# Minibinder swaps against a Thermopetrobacter sugar metabolism regulator

The surface covered by this minibinder ran from the target's amino terminus across a neighbouring loop and helix, and consisted of nonpolar side chains bordered by glutamates and lysines. The target was a sugar metabolism transcriptional regulator, or possibly one domain of it, from an unclassified Thermopetrobacter. All structures and binding effects described here came from computation, and none was measured.

Target sequence: MLSAIHGYLKEHGPAPLADIAAHVGAEPAAVLPMLELLEKKGRVRRIEMTETMCGACTRCAPTARIEWAACG

Starting binder, 89 residues: SSEEDKEEIDRLVREISKRFPEKHRRRMRKIRRLIERIKRNPKAARLLRRILRPFLKMLEEIDPNDDEAMDNVLESLERIVRAILAAAN

Folding the sequences together gives this model.
């Protein structure tokens, strides 16, 4: 699991949790602790982005987006 | 079926428990009590089964002597179990 996650990010670049979970065939809730462990070991890094989401109505709300990337 | 989910959870919890040193016995006992509450809800139990399988695979890649990693993983397990139980209410 840990090796598969790191390898995916190394090959495919930054990706959100949902893409990583789909690749390894596991629930996102199970994959998140794996990413957190890899982050603490310096194998991945968290990239936080803020996006403004505008729907069909007049409301616009910023949405934080998190991607994960391999370190080295 | 619901009974198959409960049986698989019991097996996975035994395997996960074996990987933690005795110093985590109290925390593991607390987690197991929460898991027993989850098993009473069929949807929550199925979700827990799907989470515990890859969680055990992660543990197989961790050095059991890496105390910090083992502490982090156990804390994550408790967080997941509590979140599932909260969502089941």
């Amino acid at each position: 699991m840990l090796s598969a996650i790191h390898g995916y990010l190394k090959e495919h670049g930054p990706a959100p949790l949902a893409d990583i979970a789909a690749h390894v065939g596991a629930e996102p809730a199970a994959v998140l602790p794996m990413l957190e462990l890899l982050e603490k070991k310096g194998r991945v890094r968290r990239i936080e982005m803020t996006e403004t989401m505008c729907g069909a109505c007049t409301r616009c709300a910023p949405t934080a987006r998190i991607e994960w990337a391999a370190c080295g | 079926s619901s009974e198959e989910d409960k049986e698989e959870i019991d097996r996975l919890v035994r395997e996960i428990s074996k990987r933690f040193p005795e110093k985590h016995r109290r925390r593991m006992r607390k987690i197991r009590r929460l898991i027993e509450r989850i098993k009473r809800n069929p949807k929550a139990a199925r979700l827990l089964r799907r989470i515990l399988r890859p969680f055990l695979k992660m543990l197989e890649e961790i050095d059991p002597n890496d105390d910090e990693a083992m502490d982090n993983v156990l804390e994550s397990l408790e967080r997941i179990v509590r979140a599932i139980l909260a969502a089941a209410n």

The binder met the target through helix 3, helix 4 and the loop between them. Helix 3 lay across the target's Met1 to Ser3, Ala26 to Ala30 and Met34, while the loop and helix 4 faced Pro33, Glu36, Leu37, Lys40 and Lys41. Each mutant carried one swap in the binder and was compared with the running best, which was initially the starting design.

## Arg79Lys

The predicted outcome of Arg79Lys for engagement of the target was a loss. Arg79, on binder helix 4, had formed a salt bridge with the target's Glu36, whereas lysine made no lasting contact with the target. Both residues are positive, but arginine reaches slightly farther and its flat guanidinium group can pair with a carboxylate in several ways. That geometry probably mattered as well as the charge. The starting design remained the running best.

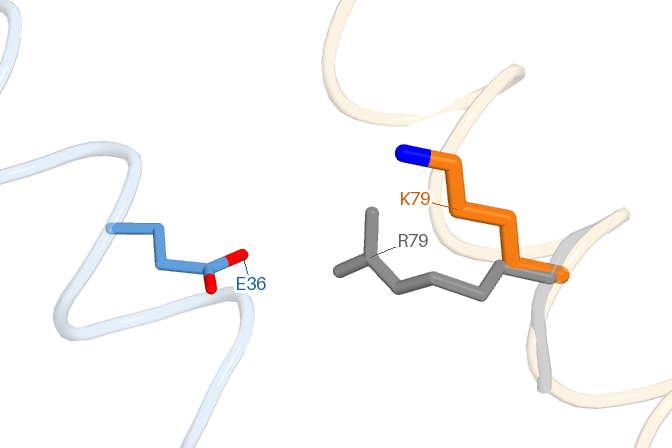
Arg79Lys beside the target's Glu36, with the old side chain in gray, the new one in orange and the target residue in blue. Here and below, any dashes link polar atoms that lie close in one sampled model; the description keeps to bonds found in a majority of the models.

## Glu61Leu

Our calculations indicated that Glu61Leu strongly disfavored complex formation with the target. Glu61, on binder helix 3, had hydrogen-bonded to the backbone of the target's Met1, Leu2 and Ser3 and to the Ser3 side chain, while also resting against Met1 and Leu2. The mutant could not be placed on the target with confidence. Backbone amides at the start of a helix lack partners within that helix, and a well-positioned carboxylate can cap them. Leucine cannot accept hydrogen bonds, so the swap likely removed an anchor, and it was dropped.

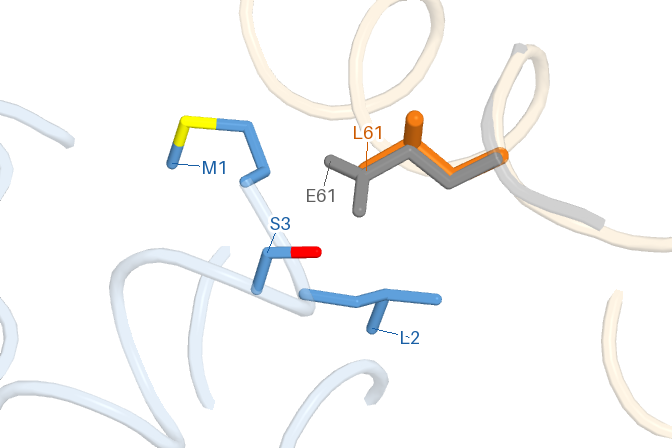
Glu61Leu laid onto the earlier design's pose, with the target's Met1, Leu2 and Ser3.

## Ile51Thr

The Ile51Thr substitution reduced predicted affinity for the target. Ile51, on binder helix 3, had lain against the target's Glu27, Ala29 and Ala30. Threonine kept the alanines but no longer reached Glu27, and farther along the helix the binder's Glu61 lost its hydrogen bond to the target's Ser3 side chain. Threonine is branched like isoleucine but smaller and more polar, so it probably fitted this shallow patch less closely. Isoleucine was retained.

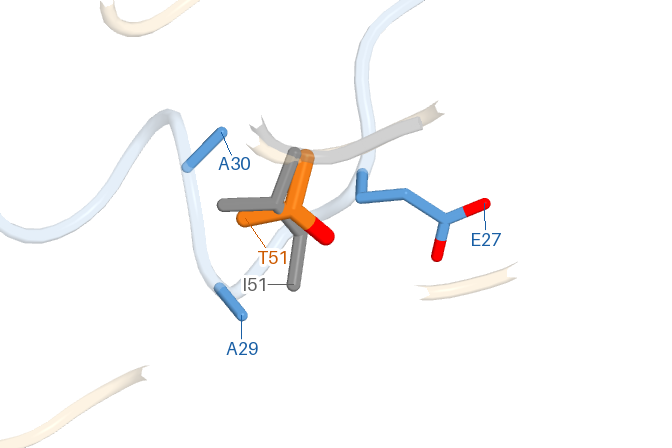
Ile51Thr with the target's Glu27, Ala29 and Ala30.

## Ile62Leu

For modelled engagement of the target, Ile62Leu was an improvement. Ile62, in the binder loop after helix 3, had touched only the target's Leu37. Leucine kept that contact and added the target's Leu2. The two side chains have the same atoms, but leucine branches one carbon farther from the backbone, which apparently let it span the gap between the target's leucines. This mutant became the running best, and Leu62 was carried forward.

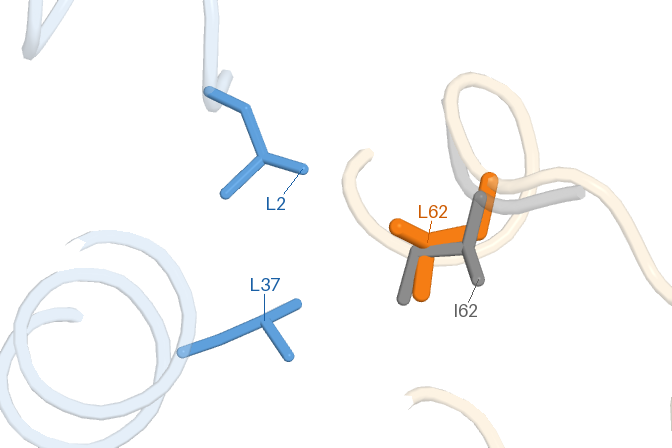
Ile62Leu with the target's Leu2 and Leu37.

## Phe55Val

The calculations showed Phe55Val heavily disfavoring complex formation. Phe55, on binder helix 3, had only grazed the target's Pro33 and Met34, and valine was left with a marginal contact to Met34. So small a change in contacts did not explain so large a penalty. The ring may have filled space at the interface or supported the binder's own helices, and valine is also less suited to a helix. The swap was not kept.

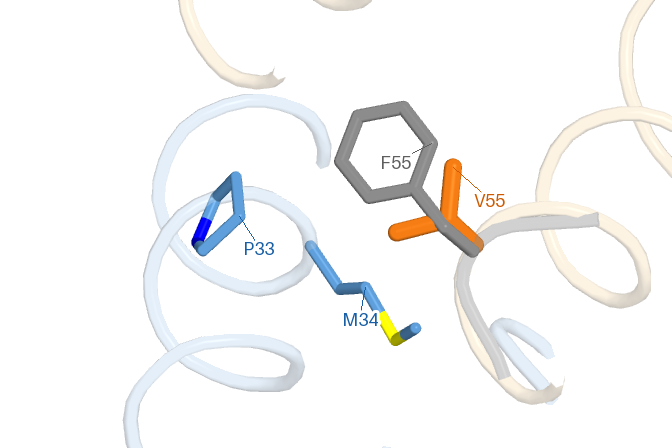
Phe55Val with the target's Pro33 and Met34.

## Glu3Arg

The Glu3Arg substitution was roughly neutral with respect to predicted affinity. Position 3 lay on binder helix 1, away from the interface, and neither glutamate nor arginine held a contact with the target. Even a charge reversal seemed to matter little at that distance. The running best kept Glu3.

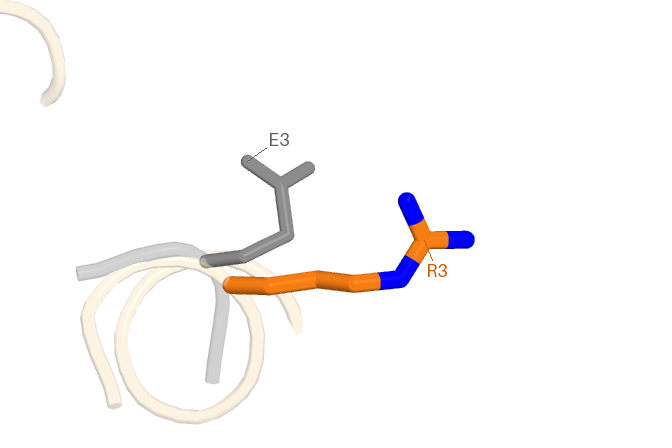
Glu3Arg, with no target residue close enough to be drawn.

## Pro64Glu

The computed outcome of Pro64Glu for engagement of the target was essentially no change. Pro64 sat in the binder loop between helices 3 and 4, and made no sustained contact with the target, nor did the glutamate that replaced it. Proline restricts the backbone, but this loop evidently did not depend on that restraint. The running best was unchanged.

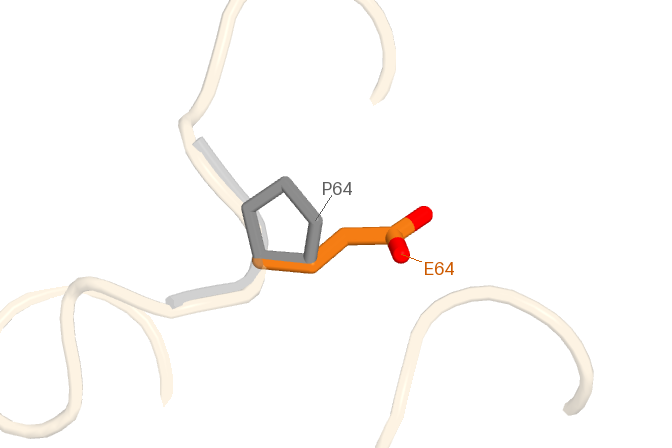
Pro64Glu, with no target residue near enough to appear.

## Glu61Phe

According to the calculations, Glu61Phe greatly disfavored complex formation. The hydrogen bonds from the binder's Glu61 to the target's Met1, Leu2 and Ser3 were impossible for an aromatic ring, and no reliable binding arrangement emerged. Although Met1 and Leu2 have greasy side chains, a larger hydrophobic residue did not rescue this position. As with leucine, the likely problem was leaving the target's backbone amides without an acceptor. Glu61 stayed.

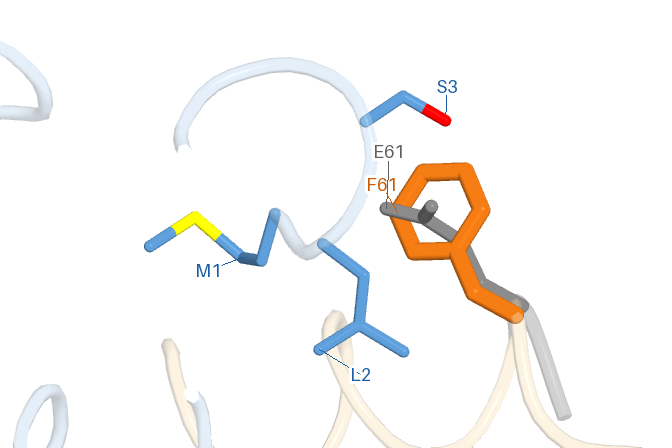
Glu61Phe superimposed on the earlier design's pose, beside the target's Met1, Leu2 and Ser3.

## Asp66Arg

The Asp66Arg substitution sharply reduced expected affinity for the target. Asp66, in the binder loop, had formed a salt bridge with the target's Lys41. With arginine there, the position of the binder on the target became uncertain. The swap exchanged a short, negative side chain for a long, positive one near the target's Lys40 and Lys41, plausibly turning attraction into repulsion. It was discarded.

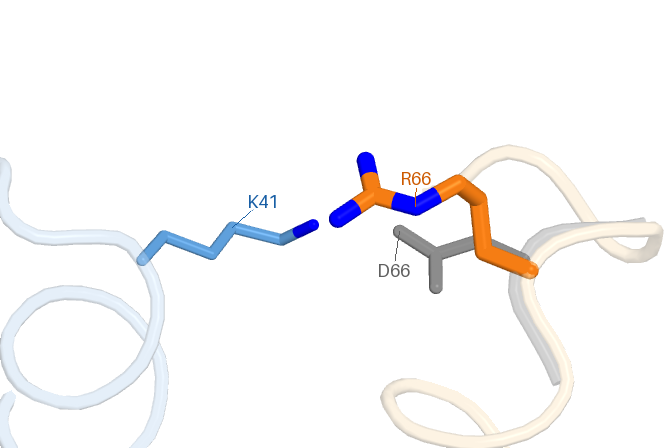
Asp66Arg laid onto the earlier design's pose, with the target's Lys41.

## Ser76Glu

The effect of Ser76Glu on predicted engagement was a large loss. Ser76, on binder helix 4, had sat against the target's Pro33. Glutamate still touched Pro33, but it brought a negative charge close to the target's Glu36, and the salt bridge between Glu36 and the binder's Arg79 disappeared. The longer side chain probably crowded this spot, with repulsion between like charges adding to the cost. Serine was retained.

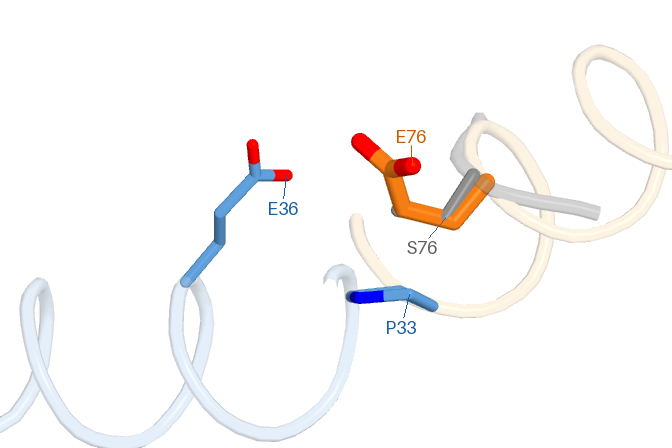
Ser76Glu with the target's Pro33 and Glu36.

## Ser76Gln

Our calculations indicated that Ser76Gln strongly disfavored complex formation. Where the binder's serine had fitted against the target's Pro33, glutamine gave no dependable model of the complex. Glutamine is about the size of glutamate but uncharged, so charge alone could not account for both results. The simpler inference was that helix 4 passed too close to Pro33 to accommodate a long side chain. This swap was also dropped.

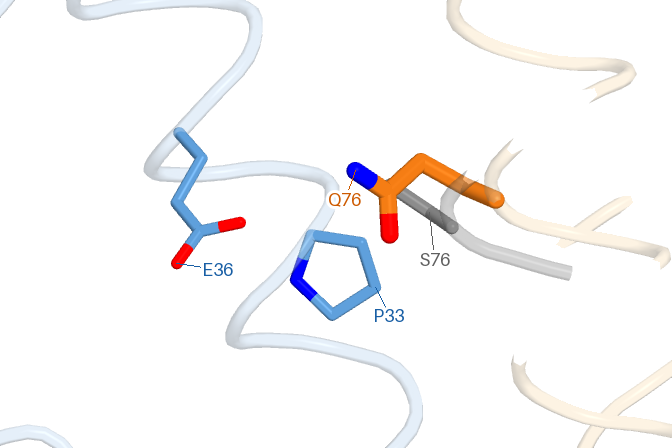
Ser76Gln with the target's Pro33 and Glu36.

## Pro54Glu

The Pro54Glu substitution lowered predicted affinity by a wide margin. Pro54, within binder helix 3, had nestled against the target's Ala26 and Ala30, and the mutant had no convincing placement on the target. A compact, nonpolar ring suits a flat alanine surface, whereas glutamate would put a charge there without an obvious partner. Proline may also have bent the helix in a way that matched the target, although this mutant could not separate the two effects. Pro54 was kept.

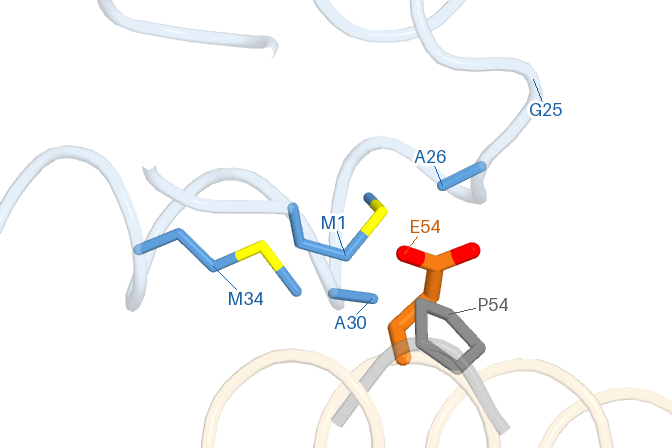
Pro54Glu set onto the earlier design's pose, with the target's Met1, Gly25, Ala26, Ala30 and Met34.

## Glu61Asp

The modelled outcome of Glu61Asp for engagement of the target was a severe loss. Aspartate preserved the carboxylate with which the binder's Glu61 had held the target's Met1, Leu2 and Ser3, yet the complex could no longer be modelled with confidence. Being one methylene shorter, it presumably could not reach those backbone amides from helix 3. Together with the leucine and phenylalanine mutants, this suggested that the site needed both the acceptor group and the length of glutamate. The running best stood.

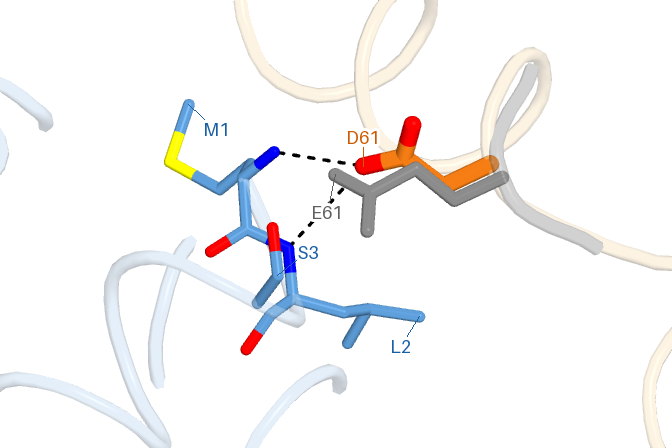
Glu61Asp with the target's Met1, Leu2 and Ser3.

## Ile51Tyr

In the calculations, Ile51Tyr heavily disfavored complex formation. In the running best, the binder's Ile51 rested on the target's Glu27 and Ala30, but the tyrosine mutant yielded no trustworthy pose. Its long, rigid ring may have held helix 3 away from the target. Since the smaller threonine had also scored worse, the position appeared to favor a medium-sized aliphatic side chain, and isoleucine stayed.

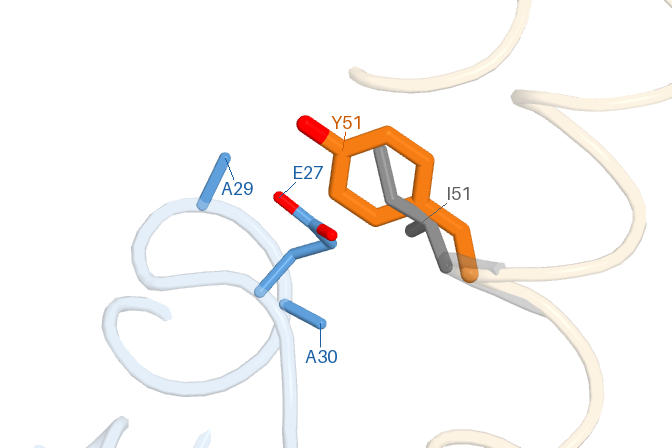
Ile51Tyr with the target's Glu27, Ala29 and Ala30.

## Leu62Ser

The Leu62Ser substitution greatly reduced computed affinity for the target. Leu62 had linked the binder loop to the target's Leu2 and Leu37, and with serine the binding arrangement was unresolved. A small, polar side chain would leave those leucines poorly covered. The order of leucine, then isoleucine, then serine suggested that hydrophobic bulk was needed here and that shape refined the fit. Leu62 remained in the running best.

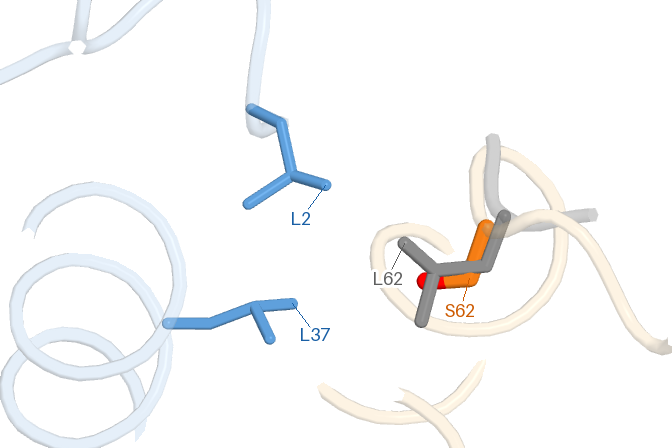
Leu62Ser laid onto the earlier design's pose, with the target's Leu2 and Leu37.

## Asn72His

The predicted outcome of Asn72His for engagement of the target was an improvement. Asn72, on binder helix 4, touched only the target's Lys40 in the running best, without the hydrogen bond it had made there in the starting design. Histidine hydrogen-bonded to the backbone of the target's Pro33 and lay against Glu36, Leu37 and Lys40. Elsewhere, the binder's Phe55 settled onto the target's Ala30 and Pro33, and its Ala69 met Leu37. The imidazole ring offers both a flat packing face and a hydrogen-bond donor, which probably seated the binder more snugly. This mutant became the running best.

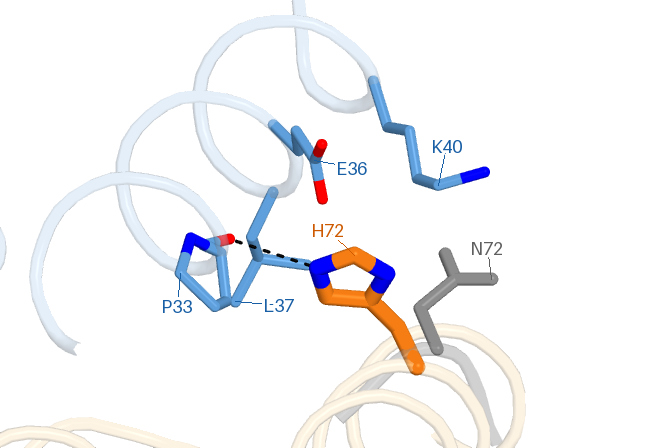
Asn72His with the target's Pro33, Glu36, Leu37 and Lys40.

## The resulting design

The best design overall was Ile62Leu + Asn72His. It was predicted to bind far better than the starting design, with a confidently modelled interface.

Final binder sequence: SSEEDKEEIDRLVREISKRFPEKHRRRMRKIRRLIERIKRNPKAARLLRRILRPFLKMLEELDPNDDEAMDHVLESLERIVRAILAAAN

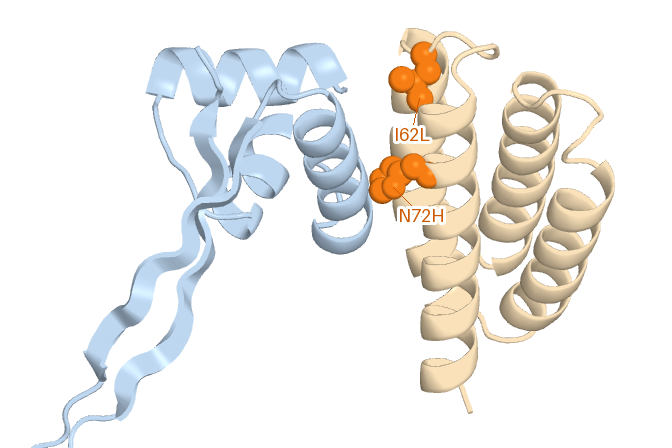
The whole final complex, with the target in pale blue, the binder in pale orange and the side chains that differ from the start as orange spheres.

## What the predictions favored

The predictions favored a hydrophobic centre with precisely placed polar groups around it. In the centre, binder position 62 preferred leucine against the target's Leu2 and Leu37. Position 51 suited isoleucine, position 54 proline and position 55 phenylalanine, all near the target's Ala30. The binder's Met58 also covered Leu2 and Met34 but was never varied.

Around that centre, binder position 61 needed glutamate to cap the target's amino-terminal backbone, and position 72 did better with histidine along the helix from Pro33 to Lys40. Asp66 was favored opposite the target's Lys41 and Arg79 opposite Glu36, while position 76 suited a small residue against Pro33.

The changes to avoid were shortening Glu61 or making it nonpolar, shrinking the side chains at 51, 55 or 62, adding bulk at 51 or 76, putting glutamate at 54 and reversing the charge at 66. Even swaps that kept the charge, at 61 and 79, were predicted to weaken binding. Positions 3 and 64, which did not contact the target, tolerated the swaps tried.